Researcher: The target is a very-short-patch-repair endonuclease from Flavobacteriaceae. Its site is largely helical, with adjoining strand and loop residues, and the binder is a nanobody.

Target sequence: MHDGATPSVFRNAAKLRVSMTETELKLWEYLKIKPLGFKFRRQHPIGGFVLDFYCHKLKLSIEIDGGYHLTKEQTEKDKIRTNYLSEIGISEIRFTNEQVLNKYDNVIENVNSKLRAGLPL

Starting nanobody: QVQLVESGGGLVQAGGSLRLSCAASGFTVSTYFMGWYRQAPGKQRELVAAIATDGITIYADFVKGRFTISRGNAKNTVYLQMNSLSVEDTAVYYCATLSFGSGSRPGEDYWGQGTQVTVSS

Co-folded model of the target and the binder:
Amino acid sequence: MHDGATPSVFRNAAKLRVSMTETELKLWEYLKIKPLGFKFRRQHPIGGFVLDFYCHKLKLSIEIDGGYHLTKEQTEKDKIRTNYLSEIGISEIRFTNEQVLNKYDNVIENVNSKLRAGLPL
Amino acid sequence: QVQLVESGGGLVQAGGSLRLSCAASGFTVSTYFMGWYRQAPGKQRELVAAIATDGITIYADFVKGRFTISRGNAKNTVYLQMNSLSVEDTAVYYCATLSFGSGSRPGEDYWGQGTQVTVSS
């Protein structure tokens, strides 16, 4: 009688999904109110990617990084993603889970700075 | 169920050409961001070329116009045409998906077994 992945592996994966959902929901609570008049969409598909939050008017993607960012292989993939988004005119900003959870006011200030830069004069 | 099978590697003299093929099953290559990686002995695996779902191509700086990534949707296959090969191009070449994850989560990639390219001087 074999359990496939052990129960501890399964519970760890479920815990990670809950944590990532929590940080996404926390930031969404702000973005959904259309700050400074800008509409954001969640889980926006584009190319072979799914963007966490996307504002089409600004061509701006906001991403929450899950902490895997430090490997060389992931760094190369991040560069490919950035290059592709740049080719289609999309800029991105990134925050860690820790920033969204523990430095939320700074995250909001950074987002607002990007939004104000996109307002007409 | 998902499978990537590389072919077309071998021994070639410097200045020569090879065409690598990556036949996919279990998914449609045009719906994924696809790439070629290589790994020389004692070196880290590195991206060679990638092709997005909309056909935009991305190349590593060392390619310098010598390689072309493409796909044949009728055969569900990704290609790498390699011209003007040098000894520095000797490596195992891998076909892979480039999954960038959803939000803060790392994507899981599918990899082929690799095909050896050996360039003799």

Modeller: Whatever is said here about binding traces back to a prediction, with structures and outcomes alike computed rather than measured. Numbering runs sequentially along each chain, not by an antibody scheme. The target offers nonpolar surface at F49, I80 and Y84, with the charged D52, E73 and K77 nearby. Each mutant is made from and compared with the reference, the best design so far.

Researcher: The binder's I56, in CDR2, rests against target Y84. What does I56→F do?

Modeller: The predicted effect is neutral, so I56 stays. The phenylalanine keeps target Y84 and reaches E87, but binder I58 and L98 lose their contacts with target Y84 and I80, respectively. Gains and losses may cancel.

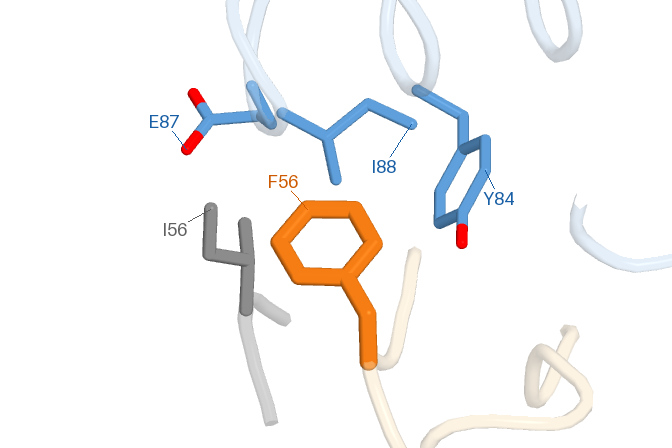
I56→F, with the old side chain gray, the new one orange, and target Y84, E87 and I88 blue. Dashes in these pictures mark polar contacts in a single prediction; the description keeps to bonds found in a majority of the models.

Researcher: Take F33→Y, I56→Y and S99→H together. F33 in CDR1 contacts target F49, I80 and Y84, I56 meets Y84, and S99 in CDR3 makes a backbone hydrogen bond to target K77.

Modeller: That combination is expected to hurt and is dropped. The mutant cannot be placed reliably on the target. Three larger side chains might crowd the interface, but none can be singled out.

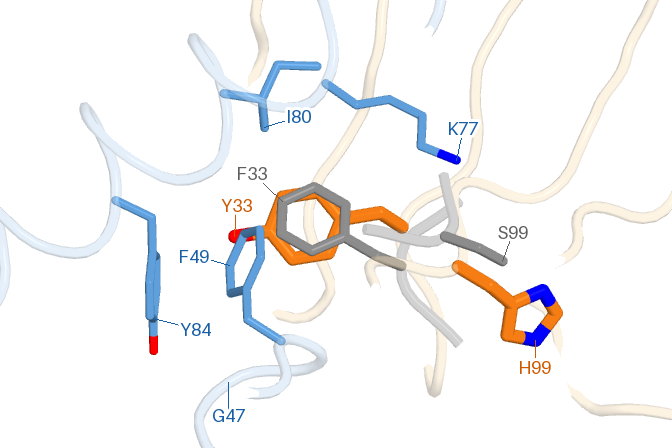
F33→Y and S99→H beside target F49, K77, I80 and Y84.

Researcher: S104 in CDR3 only grazes target E24, I64, G66 and Y68. What about S104→R?

Modeller: Little change is predicted, and the reference stands. In a shifted pose, the arginine forms salt bridges with target D65 and D78 but also lies near target R94. Repulsion between the two arginines, plus the cost of stripping water from charges, may offset the bridges.

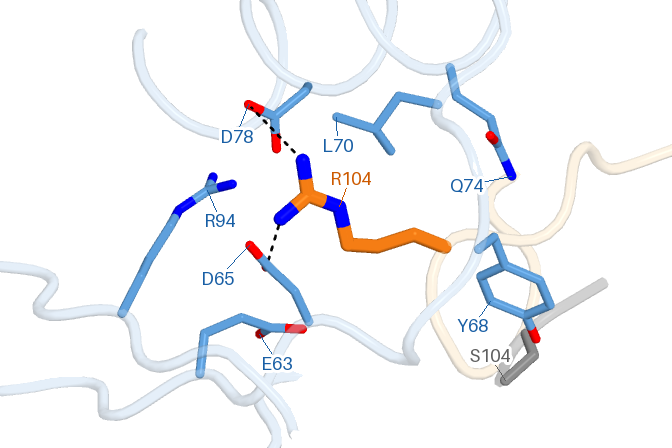
S104→R among target D65, D78 and R94, with the old binder laid onto the new pose.

Researcher: And S104→F, at that same lightly engaged serine?

Modeller: It is computed to be favorable, and this mutant becomes the reference. The pose shifts and the binder's framework residue L47 gains contact with target E76, yet F104 has no lasting target contact. Its own contacts do not explain the gain, which may be indirect.

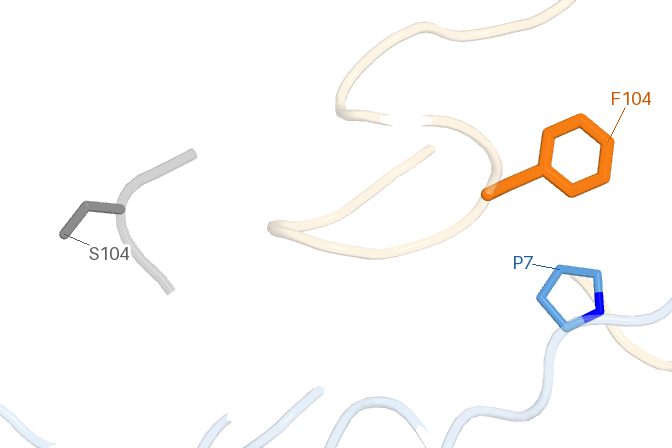
S104→F with target P7, the old binder superimposed on the new pose.

Researcher: In CDR3, L98 brushes target I80, the S99 backbone bonds to target K77, and F100 lies against target F49 and K77. How do L98→D, S99→G and F100→I fare?

Modeller: Their predicted effect is strongly negative, so none is kept. No dependable pose emerges. A charge beside nonpolar surface, a looser backbone and a lost aromatic ring are all plausible causes.

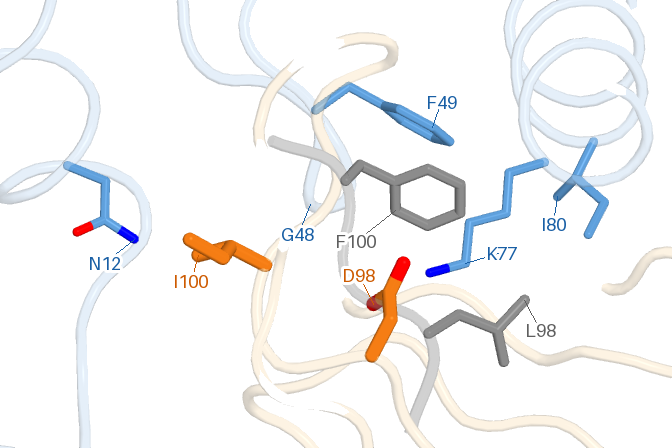
F100→I and L98→D near target F49, K77 and I80, with the mutant laid onto the earlier pose.

Researcher: What of A52→T, T53→Q and I58→N in CDR2? A52 touches target Y84, T53 skims target G47 and G48, and I58 contacts target I80, N83 and Y84.

Modeller: The mutant is computed to be about level with the reference, which stays. The pose moves, with binder T52 still on target Y84. Q53 meets target G47 and hydrogen-bonds to the G48 backbone, while N58 keeps target I80 and bonds to N83. These new bonds may only repay those given up with water.

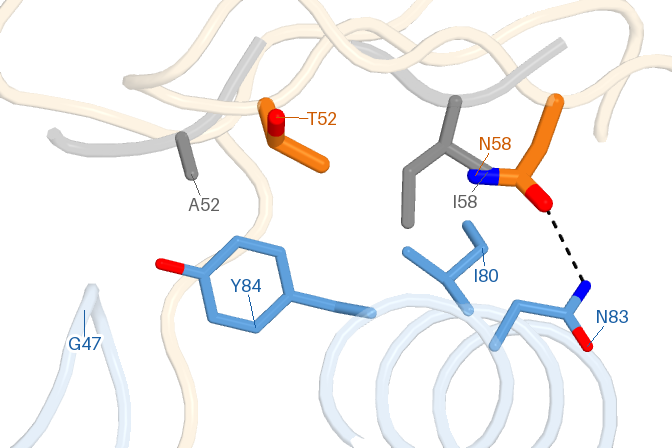
I58→N and A52→T with target G47, I80, N83 and Y84.

Researcher: Suppose F100→Y is made alone, on the ring lying against target F49 and K77.

Modeller: In this reference it is expected to hurt, and it is not adopted. The binder's placement becomes uncertain, leaving no contacts to explain the cost of the added hydroxyl.

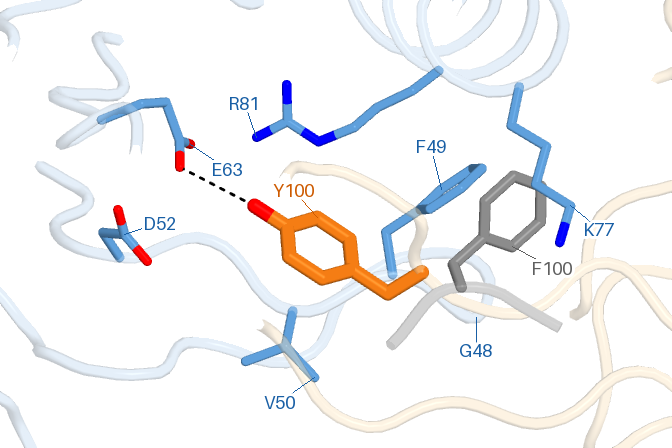
F100→Y surrounded by target F49, D52, K77 and R81.

Researcher: D54 in CDR2 both touches target Y84 and hydrogen-bonds to it. What happens with D54→L?

Modeller: The edit is computed to be unfavorable, so D54 remains. There is no trustworthy pose, but a leucine side chain cannot hydrogen-bond, which suggests that the target tyrosine prefers a polar partner here.

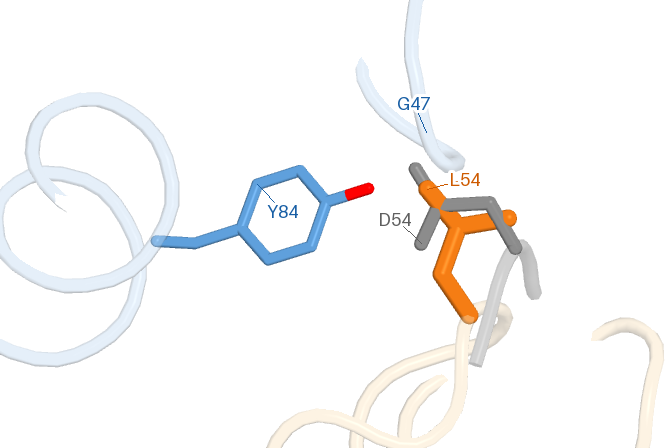
D54→L next to target G47 and Y84.

Researcher: Now consider F33→P, T97→A and F100→Y. F33 sits on target F49 and I80, T97 in CDR3 has no stable target contact, and F100 meets target F49 and K77.

Modeller: The predicted effect is strongly positive, and all three join F104 in a new reference. The pose shifts. Binder P33 settles on target G48 and F49, while Y100 retains F49 and K77 and adds a hydrogen bond to the K77 backbone. Binder A52 and T53 now engage target G47, with T53 bonding backbone to backbone, although I58 leaves target I80.

Since F100→Y alone is unfavorable, its context evidently matters. Perhaps the smaller proline lets CDR2 approach the target's glycine loop in a pose that suits tyrosine, but no single edit can take the credit.

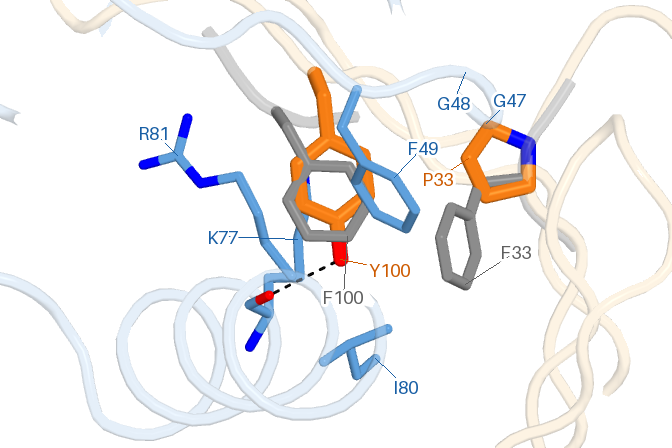
F100→Y and F33→P with target G47, G48, F49 and K77, the old binder laid onto the new pose.

Researcher: Binder I58 now contacts target N83 and Y84, F104 grazes target Y68, and P106 in CDR3 has no steady partner. What follows from I58→G, F104→S and P106→E?

Modeller: Together they are expected to hurt and are set aside. In the altered pose, G58 and S104 hold no target contact, E106 just reaches target Q74, and binder I56 loses target I88. Thinner packing along that helix is a possible cause.

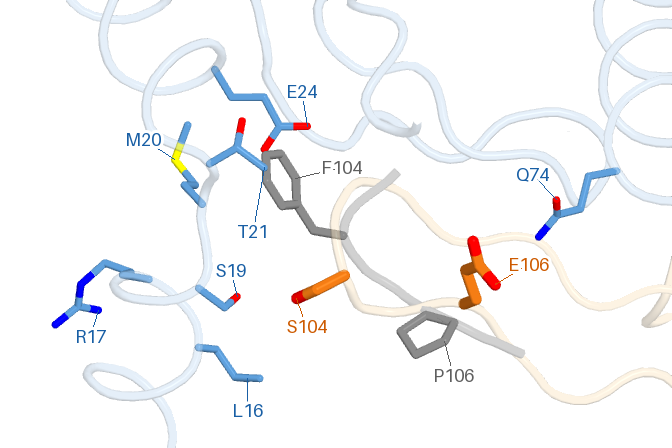
F104→S and P106→E with target R17, M20, E24 and Q74.

Researcher: How about D54→E with the CDR3 edits S102→F and E108→H? D54 bonds to target Y84, S102 hydrogen-bonds to target Q43 and D52, and E108 makes no consistent contact.

Modeller: This mutant is computed to be highly unfavorable and is discarded. E54 preserves the bond to target Y84, and H108 remains unengaged. F102 trades its hydrogen bonds for packing against target L16, M20, E24, Q43 and D52. As the pose shifts, CDR2 loses packing on target G48 and I88. Covering polar groups with a ring that cannot satisfy them may be costly, though that edit is not isolated.

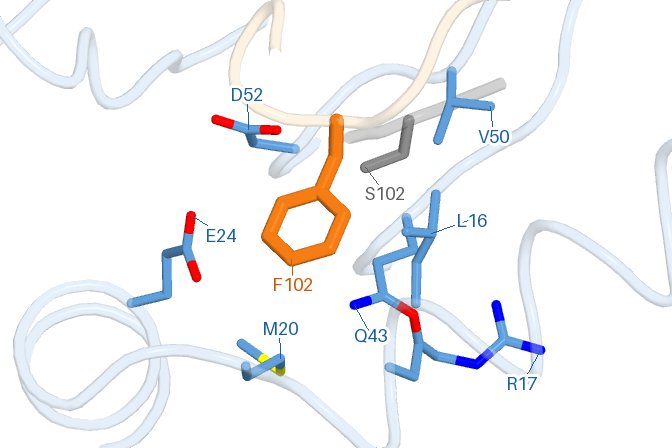
S102→F amid target L16, M20, E24, Q43 and D52.

Researcher: What does F104→S do by itself, removing the ring that brushes target Y68?

Modeller: It is expected to make little difference, and the reference keeps F104. The serine lightly touches target D65, and binder G103 gains a backbone hydrogen bond to target D52. Phenylalanine's earlier advantage seems not to carry into this background.

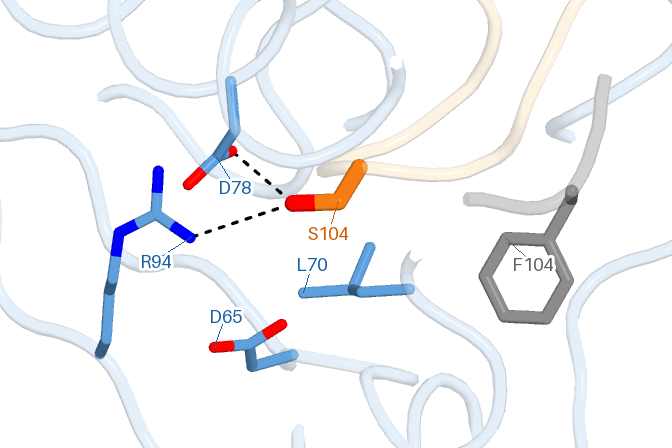
F104→S near target D65, L70, D78 and R94, with the old binder overlaid on the new pose.

Researcher: Binder Y100 lies against target F49 and K77 and bonds to the K77 backbone. What about Y100→M?

Modeller: A large negative effect is predicted, so tyrosine stays. Methionine reaches both target residues but lacks the hydrogen bond. That bond, the rigid flat ring, or both probably matter here.

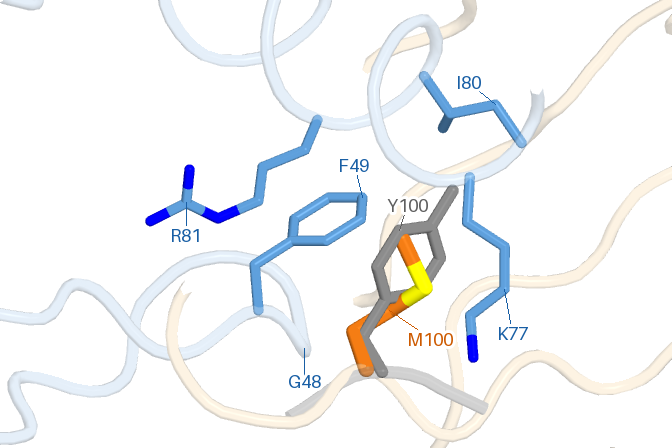
Y100→M beside target F49, K77, I80 and R81.

Researcher: In CDR3, the G103 backbone bonds to target Y68, F104 skims that same residue, and D109 forms a salt bridge with target K77. What comes of G103→W, F104→W and D109→Q?

Modeller: They are expected to hurt considerably and are not carried forward. The pose changes, with W103 on target M20 and E24, and W104 on target R17 and T21. Q109 makes only glancing contact with target E73 and K77. The added bulk apparently cannot replace the lost backbone bond and salt bridge.

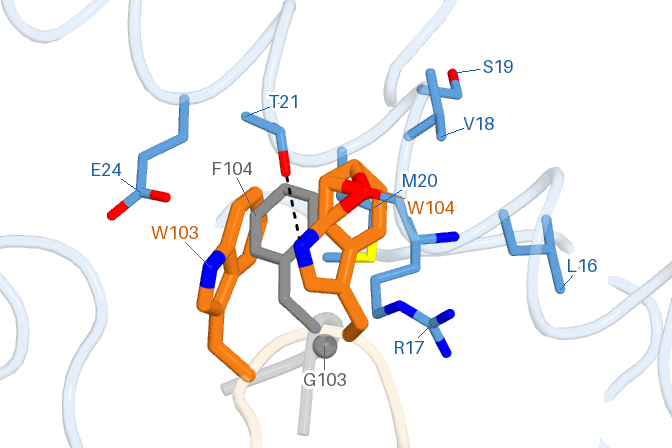
F104→W and G103→W with target R17, M20, T21 and E24.

Researcher: And F104→Y, adding a hydroxyl to the ring that grazes target Y68?

Modeller: The computed result is essentially unchanged, and so the reference holds. The tyrosine merely brushes target R17, consistent with a position at the edge of the interface.

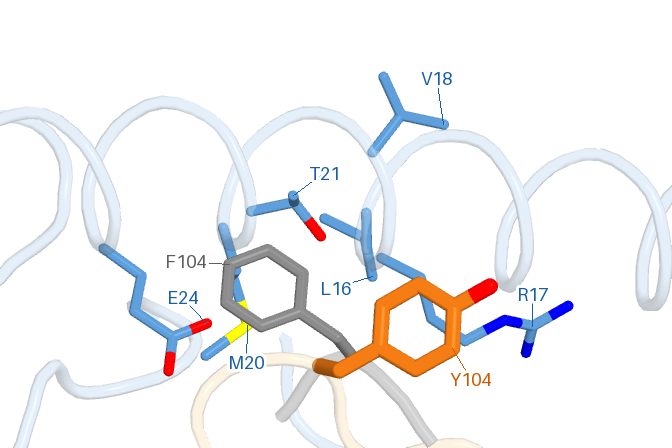
F104→Y alongside target R17, M20, T21 and E24.

Researcher: Binder A52 contacts target G47 and Y84, Y100 holds target F49 and K77, and R105 in CDR3 scarcely reaches target R17. What do A52→E, Y100→W and R105→W give?

Modeller: The predicted effect is strongly negative, and they are rejected. The mutant finds no convincing placement. Glutamate may be too large and charged for the alanine's space, or tryptophan may fit the tyrosine's site poorly, but the edits cannot be separated.

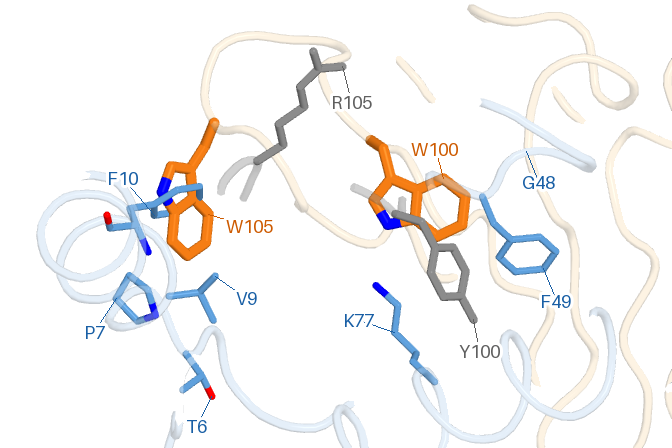
Y100→W and R105→W with target P7, F10, F49 and K77, the mutant laid onto the earlier pose.

Researcher: Which design comes out best overall?

Modeller: The one carrying F33→P, T97→A, F100→Y and S104→F. It is predicted to bind far better than the start, with moderate confidence in the modelled interface.

Its sequence: QVQLVESGGGLVQAGGSLRLSCAASGFTVSTYPMGWYRQAPGKQRELVAAIATDGITIYADFVKGRFTISRGNAKNTVYLQMNSLSVEDTAVYYCAALSYGSGFRPGEDYWGQGTQVTVSS

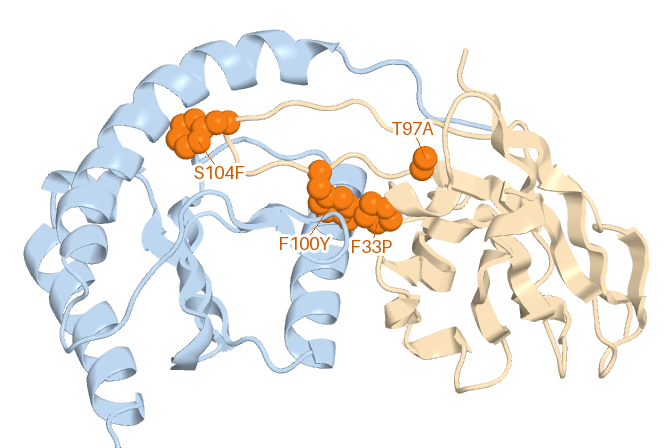
The whole final complex, with the target pale blue, the binder pale orange, and side chains that differ from the start as orange spheres.

Researcher: What does this target want from a binder?

Modeller: The predictions favor a close fit around target G47, G48, F49 and K77. Tyrosine at binder position 100 supplies packing and a hydrogen bond there, in the company of P33 and A97, while binder T53 bonds to the glycines' backbone. Around target Y84, they favor a small residue at binder position 52, a hydrogen-bonding one at 54, and side chains at 56 and 58 large enough to reach the helix.

Polar contacts complete the modelled interface: binder S102 with target Q43 and D52, the binder's G103 backbone with target Y68, and salt bridges from binder D109 and R45 to target K77 and E73, respectively. In the final background, binder position 104 accepts phenylalanine, tyrosine or serine.

Single edits argue against leucine at 54, methionine at 100, and tyrosine at 100 without its companion edits. Combined edits suggest, less firmly, avoiding bulky rings at 102 and 103, acidic residues at 52 and 98, and loss of the charge at 109. Extra contacts alone do not ensure better predicted binding, especially when they displace existing hydrogen bonds.